The target was an ABM domain-containing protein from Streptomyces, and the site spanned a stretch of its helices and the neighbouring strands. The binder was a 64-residue minibinder. Nothing here was measured: all structures and outcomes were predicted.

Target sequence: MTSGFALVARFELRDEAGADAFDALVEQMLADVKVHEPGALAYIVHTVPDEPLTRIFYELYEDQAAFDRHQEQPHAQYFLTESEQHTCSLHVTFLRPDAGKTRW

Starting binder: NEEEEEEELEEMLEYYMENPDDANAFAEFRRRVRRLPRSEKVRELYRRGIRFYIRVELREFLAQ

The helical side of the site offered mostly polar and acidic groups, including Q71, Q77, T81, E82 and E84, while the strands presented hydrophobic F5, L90, V92 and F94. The starting binder laid helix 3 across both, with its R43 and Y46 near target T81 and its L58 and F61 against target F94. Binder R38, in the preceding loop, formed salt bridges with target E82 and E84.

Variant 1 combined R43->V and L62->R, and computed binding fell far below that of the start. Binder R43 had rested against target T81 and paired with E82, whereas binder L62 only grazed target Q64. The variant could not be placed reliably. Losing the salt bridge may have mattered, but the two mutations were not separated.

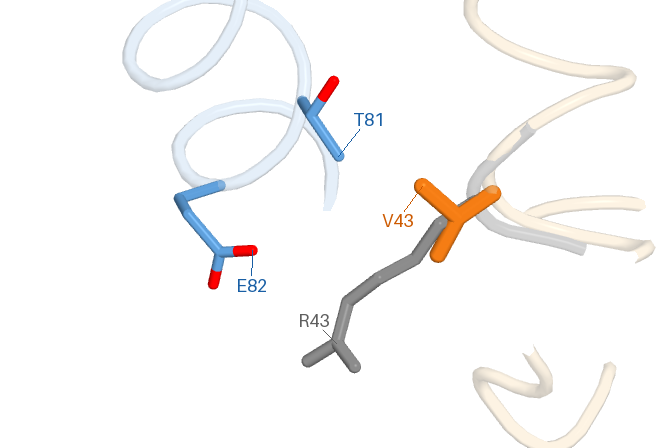
R43->V beside target T81 and E82, with the old side chain in gray, the new one in orange and target residues in blue. Only one of the repeated predictions is pictured each time, with dashes for its possible hydrogen bonds; the discussion ignores those that don't recur across predictions.

With R34->F and Y46->R, variant 2 had weaker predicted binding. In binder helix 2, F34 lay against target C88, ending the like-charge approach of R34 to target R14. Binder R46 gained a salt bridge to target E84 but lacked the tyrosine's contact with T81. Binder R38 and R43 also lost their hold on that threonine, which may have outweighed the better charge matching.

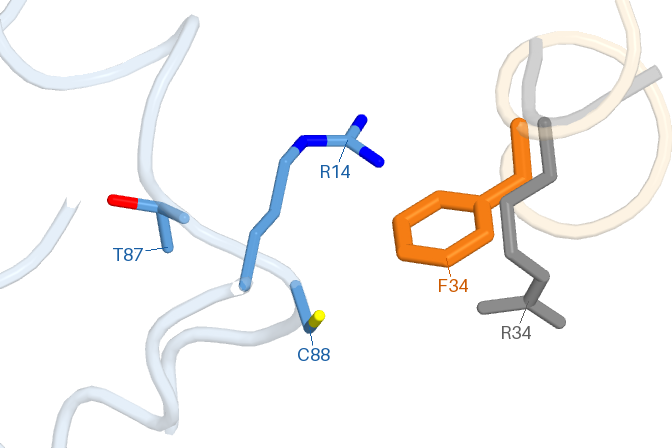
R34->F near target R14, T87 and C88, with the old binder laid onto the new pose.

Variant 3 carried V33->H, R38->K, R47->H and L58->I. Computed binding went down steeply. The mutations reached both ends of the interface, from binder V33 and R38 at target E84 to binder L58 on target F5 and F94. No dependable model of the complex emerged to apportion the loss, and the start remained the incumbent.

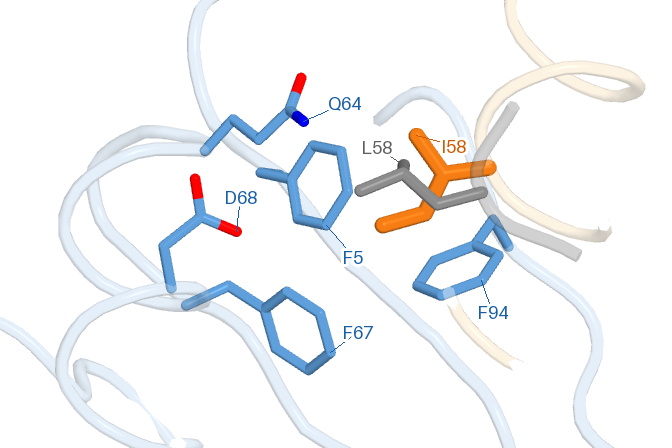
L58->I with target F5, Q64, F67, D68 and F94.

The single mutation R51->L in variant 4 made predicted binding much stronger. In helix 3, the arginine had hydrogen-bonded to the backbone of target Q71 and paired with E72; the leucine sat against target Q77 instead. Binder R47 gained a hydrogen bond to Q77 and binder L58 reached target F67, although binder Y53 and I54 lost their packing against target V92 and F67, respectively. A compact nonpolar side chain apparently let the helix settle better than the long charged one had. This became the incumbent.

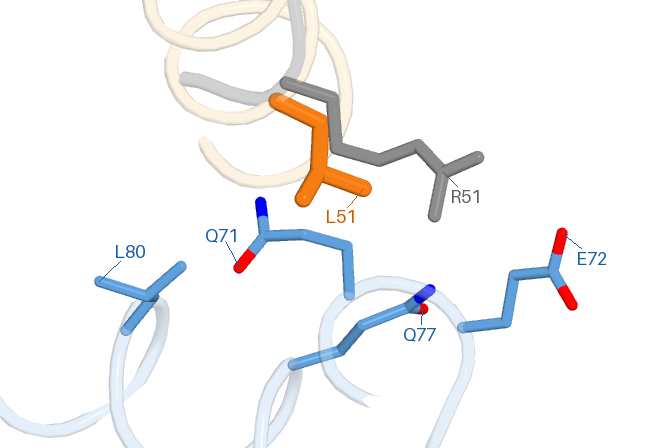
R51->L among target Q71, E72, Q77 and L80.

Variant 5 added R30->M, R38->N, I54->A and L58->A, and computed binding dropped sharply. In the incumbent, binder R30 and R38 had hydrogen-bonded to the target backbone at C88 and T81, while binder I54 met target Q71 and binder L58 covered target F5, F67 and F94. Alanines would be expected to leave gaps there, but the variant's placement was too uncertain to confirm that.

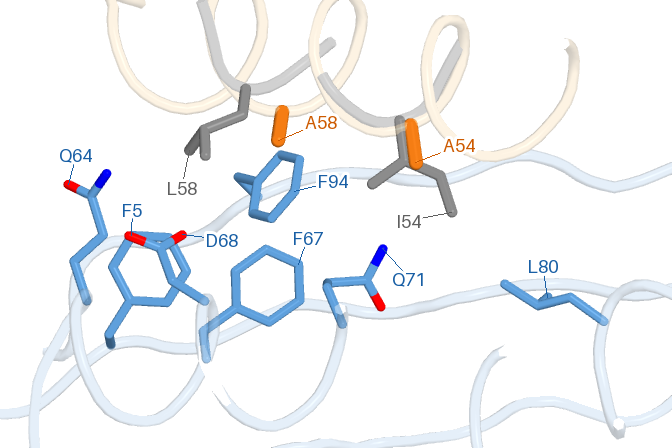
L58->A and I54->A near target F5, F67, Q71 and F94, with the variant laid onto the earlier design's pose.

For variant 6, the mutations were R43->K and L58->K, and computed binding went up. Binder K43 kept the arginine's contacts with target T81 and E82. Binder K58 still lay against target F5, F67 and F94 and added a salt bridge to D68. Lysine plausibly suited this spot because its carbon chain could cover aromatic rings while its tip reached the acid, though neither mutation was tested alone. Binder Y53 also regained packing with target V92, and binder F61 met target F5. Both lysines were carried forward.

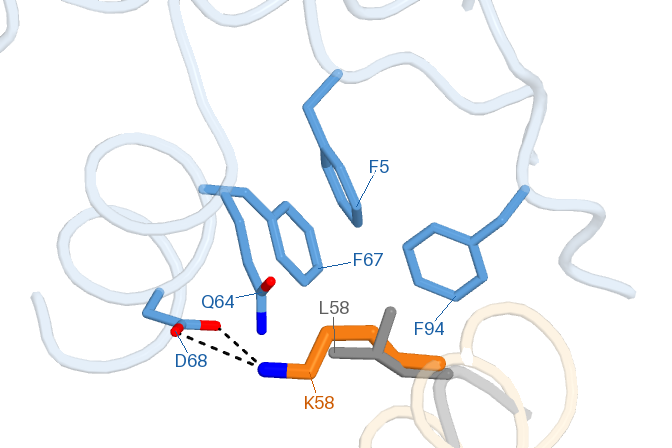
L58->K with target F5, Q64, F67, D68 and F94.

Variant 7 changed only R38->I, and predicted binding was far weaker. The loop arginine had supplied a hydrogen bond to the backbone of target T81, a salt bridge to E84 and packing against Q85. Isoleucine kept only the packing. This suggested that the arginine's charged, hydrogen-donating end anchored the loop to the acidic target helix.

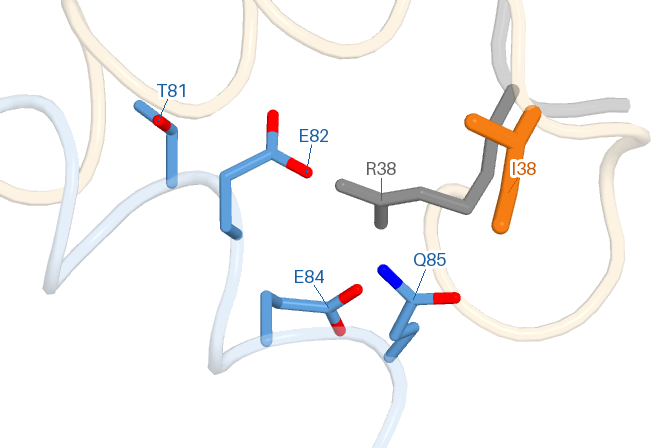
R38->I beside target T81, E82, E84 and Q85.

S39->T, in variant 8, left computed binding essentially unchanged. Neither side chain at this binder loop position made a lasting contact with the target, so the extra methyl group probably had little to act on. The incumbent kept S39.

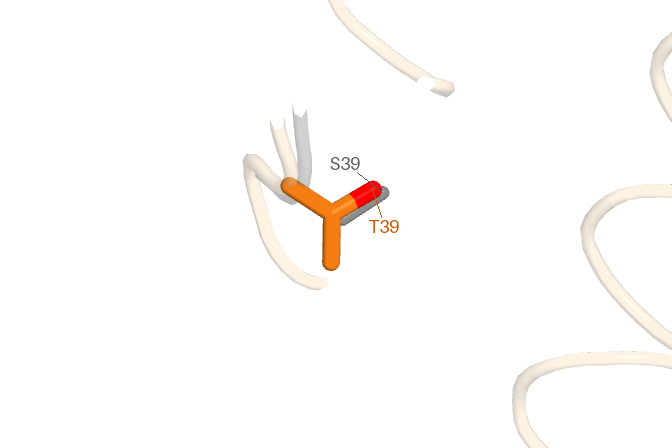
S39->T, with no target residue close enough to be drawn.

Variant 9 brought together Y46->P, R47->S, Y53->L and K58->E. Predicted binding weakened greatly, and no trustworthy bound arrangement was found. Proline could have distorted helix 3 where Y46 had met target T81 and E84, and glutamate would have faced the like charge of target D68. The hydrogen bonds from binder R47 to target Q77 and from binder Y53 to the target V92 backbone were also at risk, so no single cause could be assigned.

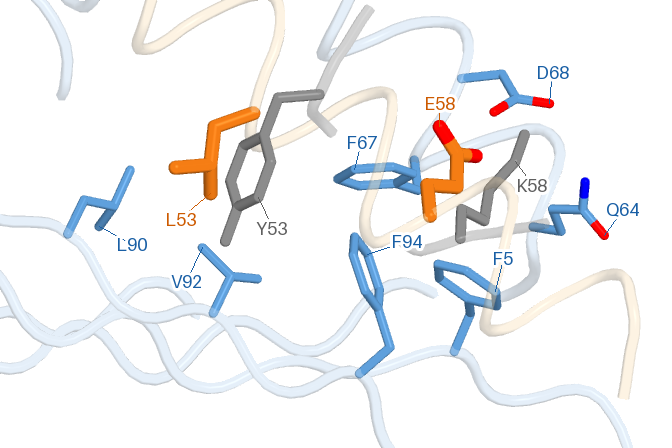
K58->E and Y53->L with target F5, F67, D68, L90, V92 and F94.

In variant 10, I50->L sent computed binding down by a large margin. Binder I50, in helix 3, had leaned on target L90, and leucine touched both L90 and L80. These contacts did not explain the loss; the different branching of the side chain may have fitted less well.

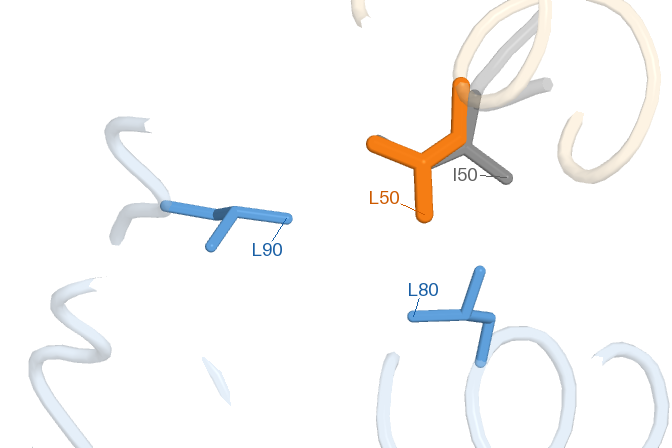
I50->L beside target L80 and L90.

Variant 11 introduced K43->Y, R47->G, L51->A and E57->K, with much weaker predicted binding as the result. Binder Y43 only brushed the target and lacked the salt bridge to E82, while G47 and A51 gave up the contacts with target Q77. Binder K57 still met target F94, but binder R38 lost its hydrogen bond to target T81. The grip on the helical side seemed to have loosened broadly.

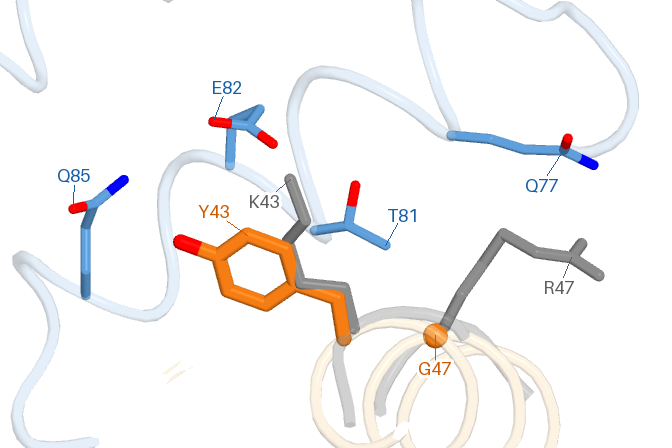
K43->Y and R47->G with target Q77, T81, E82 and Q85.

V33->I, R38->K, I54->V and E57->D made up variant 12, whose computed binding fell heavily. Binder V33 and R38 had contacted target E84, binder I54 had met target F67 and Q71, and binder E57 had touched target F94. Each mutation preserved chemical class, yet the complex could no longer be modelled with confidence, hinting that length and shape mattered at one or more of these positions.

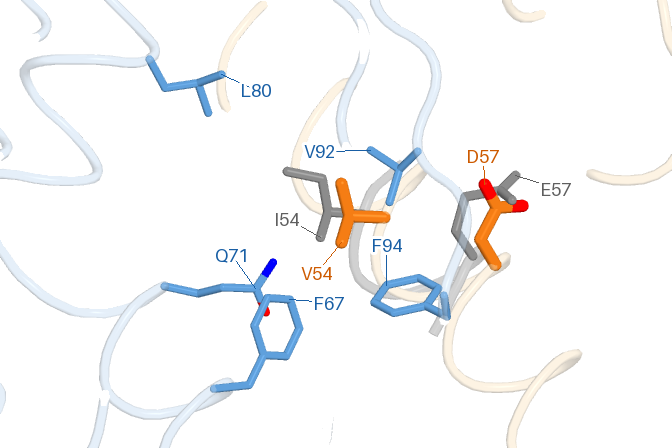
I54->V and E57->D with target F67, Q71, L80, V92 and F94.

Variant 13 contained A27->P, R30->K, Y53->W and R59->D, and predicted binding grew stronger. Binder W53 gave up the tyrosine's hydrogen bond to the target V92 backbone and lay across both L90 and V92. The other new residues made no persistent target contact, and binder V33, I50 and E57 lost their packing against target E84, L90 and F94, respectively. The larger ring may have covered the hydrophobic strand better, though its contribution was not isolated. All four mutations entered the incumbent.

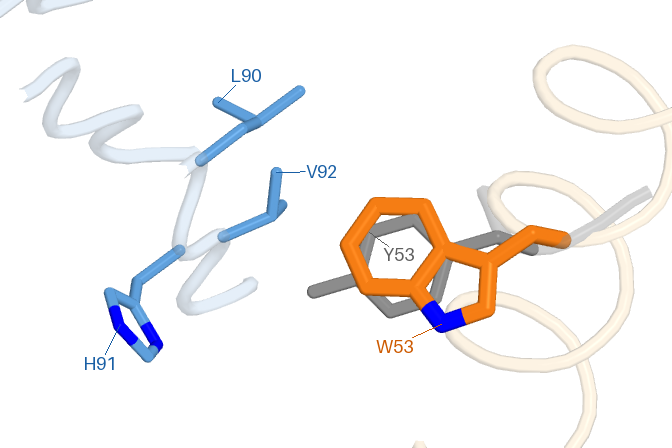
Y53->W beside target L90, H91 and V92.

Pairing R47->Y with L62->I in variant 14 lowered computed binding severely. Binder Y47 stayed against target Q77 but hydrogen-bonded to the Q71 backbone in place of Q77, and binder L51 lost its contact with Q77. Binder position 62 remained marginal with either side chain. Disruption around target Q77 therefore seemed the likelier cause.

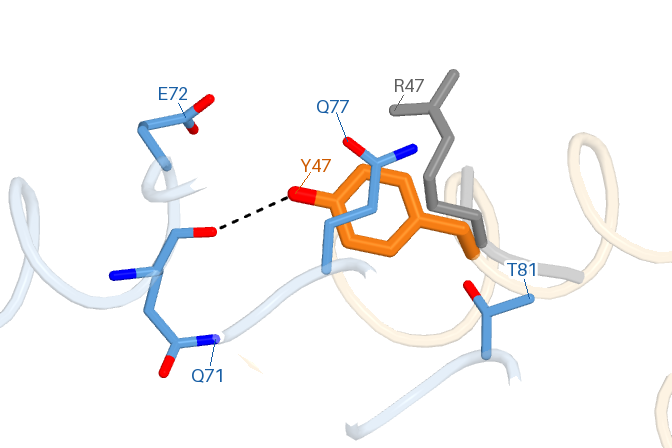
R47->Y among target Q71, E72, Q77 and T81.

Variant 15 tested F61->R alone, and predicted binding was weaker. Near the end of helix 3, the phenylalanine had contacted target F5, F94, L95 and R96, with a backbone hydrogen bond to R96. Arginine retained only F94. Binder L62 picked up target F5, but binder R47 lost its hydrogen bond to target Q77 and binder I54 left target F67. A positive side chain probably suited this largely hydrophobic patch, edged by an arginine, less well than a ring.

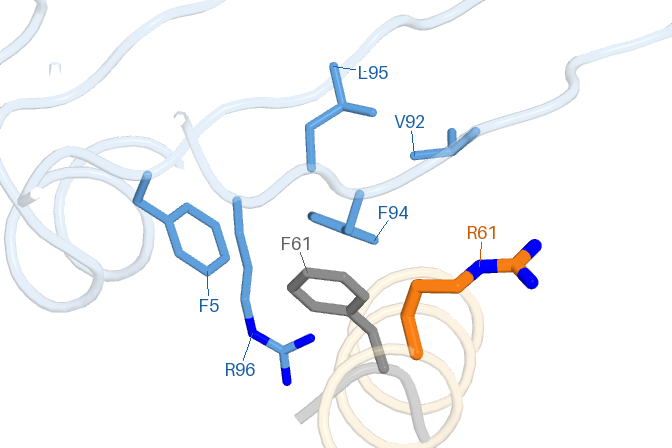
F61->R with target F5, V92, F94, L95 and R96.

After E57->A in variant 16, computed binding stayed about level. Both side chains merely skimmed target F94, and binder I54 lost its contact with target Q71 without evident cost. The glutamate appeared to contribute little by this stage, and the incumbent was retained.

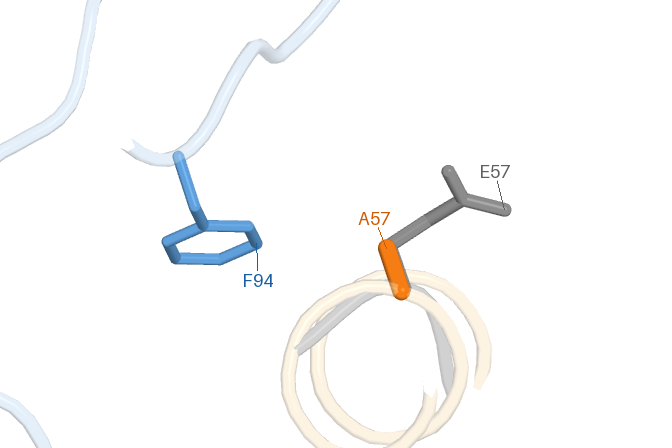
E57->A beside target F94.

Variant 17 combined R38->N, L51->F, K58->H and L62->A. Predicted binding was far weaker, with no reliable placement on the target. Asparagine lacked the charge with which binder R38 had engaged target E84, and a short, mostly neutral histidine was unlikely to replace binder K58 at target D68. Extra bulk where binder L51 had met target Q77 might also have contributed.

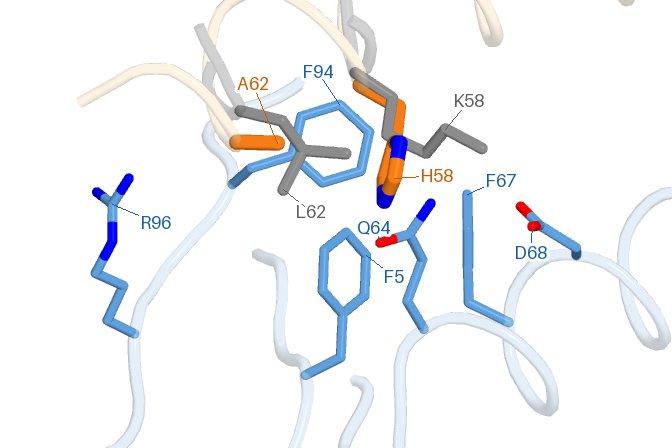
K58->H and L62->A near target F5, Q64, F67, D68, F94 and R96, with the variant laid onto the earlier design's pose.

With V33->I, L51->Y, F61->S and L62->F, variant 18 showed a large fall in computed binding. Binder Y51 spread over target Q71, Q77 and L80 and hydrogen-bonded to the Q71 backbone. Binder S61 kept only target F94, while binder F62 took over much of the vacated patch; I33 stayed peripheral. Meanwhile binder R47 lost its hydrogen bond to target Q77, and binder I54 left target F67 and Q71. The new aromatic contacts apparently did not repay those losses.

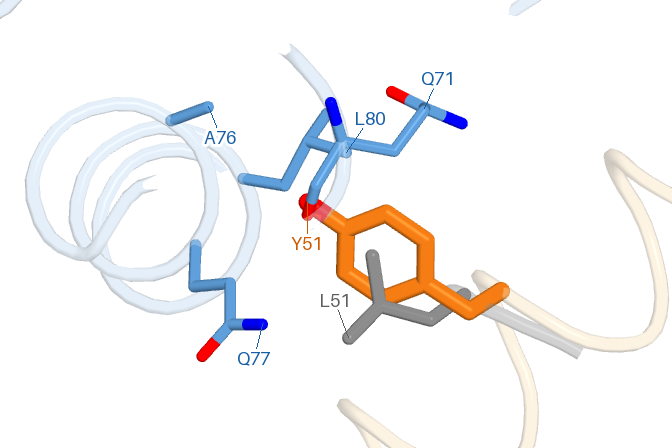
L51->Y among target Q71, A76, Q77 and L80.

Variant 19 carried K43->Y and E57->K, and computed binding went down. Binder Y43 rested against target T81 and E82 but could not form the lysine's salt bridge, and position 57 still hardly reached target F94. Binder R34 and I54 gained contacts with target E84 and L80, while binder R38 and I54 lost those with target Q85 and F67. Since alanine had been tolerated at 57, the missing salt bridge was a plausible cause, although the charge reversal could not be excluded.

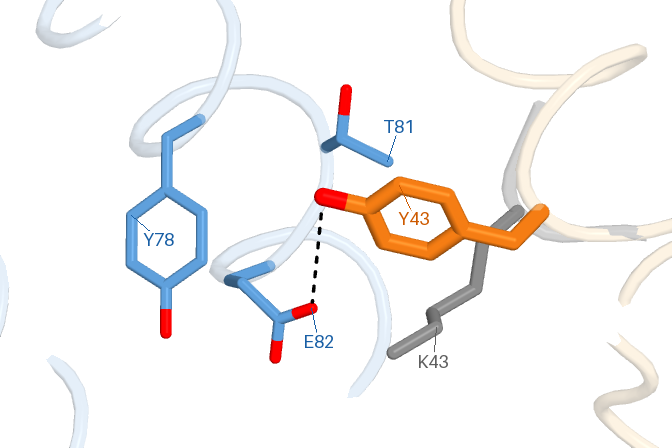
K43->Y beside target Y78, T81 and E82.

The best design overall was variant 13, which differed from the start by A27->P, R30->K, R43->K, R51->L, Y53->W, L58->K and R59->D. Its predicted binding was much stronger than that of the start, and its interface was modelled with confidence.

Final binder: NEEEEEEELEEMLEYYMENPDDANAFPEFKRRVRRLPRSEKVKELYRRGILFWIRVEKDEFLAQ

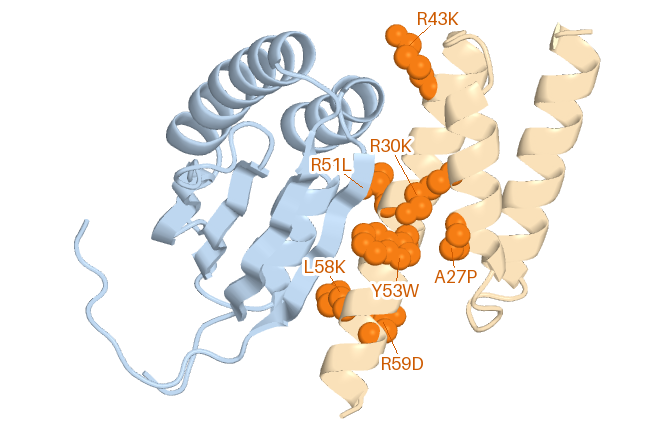
The final complex, with the target in pale blue, the binder in pale orange and side chains that differ from the start as orange spheres.

The predictions favored a binder that met the target's acids with positive charges and its strands with aromatic rings, chiefly from helix 3 and the preceding loop. Single mutations gave the clearest support, pointing to arginine at binder position 38 for target T81 and E84, isoleucine over leucine at 50, leucine over arginine at 51 beside target Q77, and phenylalanine at 61 on the patch around target F94. Combined mutations suggested, less firmly, a positive residue at 43 for target E82, tyrosine at 46, arginine at 47 for target Q77, tryptophan at 53 over target L90 and V92, isoleucine at 54, and lysine at 58 to span the target's aromatic cluster and D68.

Threonine at binder position 39 and alanine at 57 made little predicted difference. The models disfavored replacing the loop arginine, putting a positive charge at 61, and trimming several interface side chains at once. They also warned against assuming that a similar side chain was safe, or that a new contact would strengthen predicted binding when it cost neighbouring residues theirs.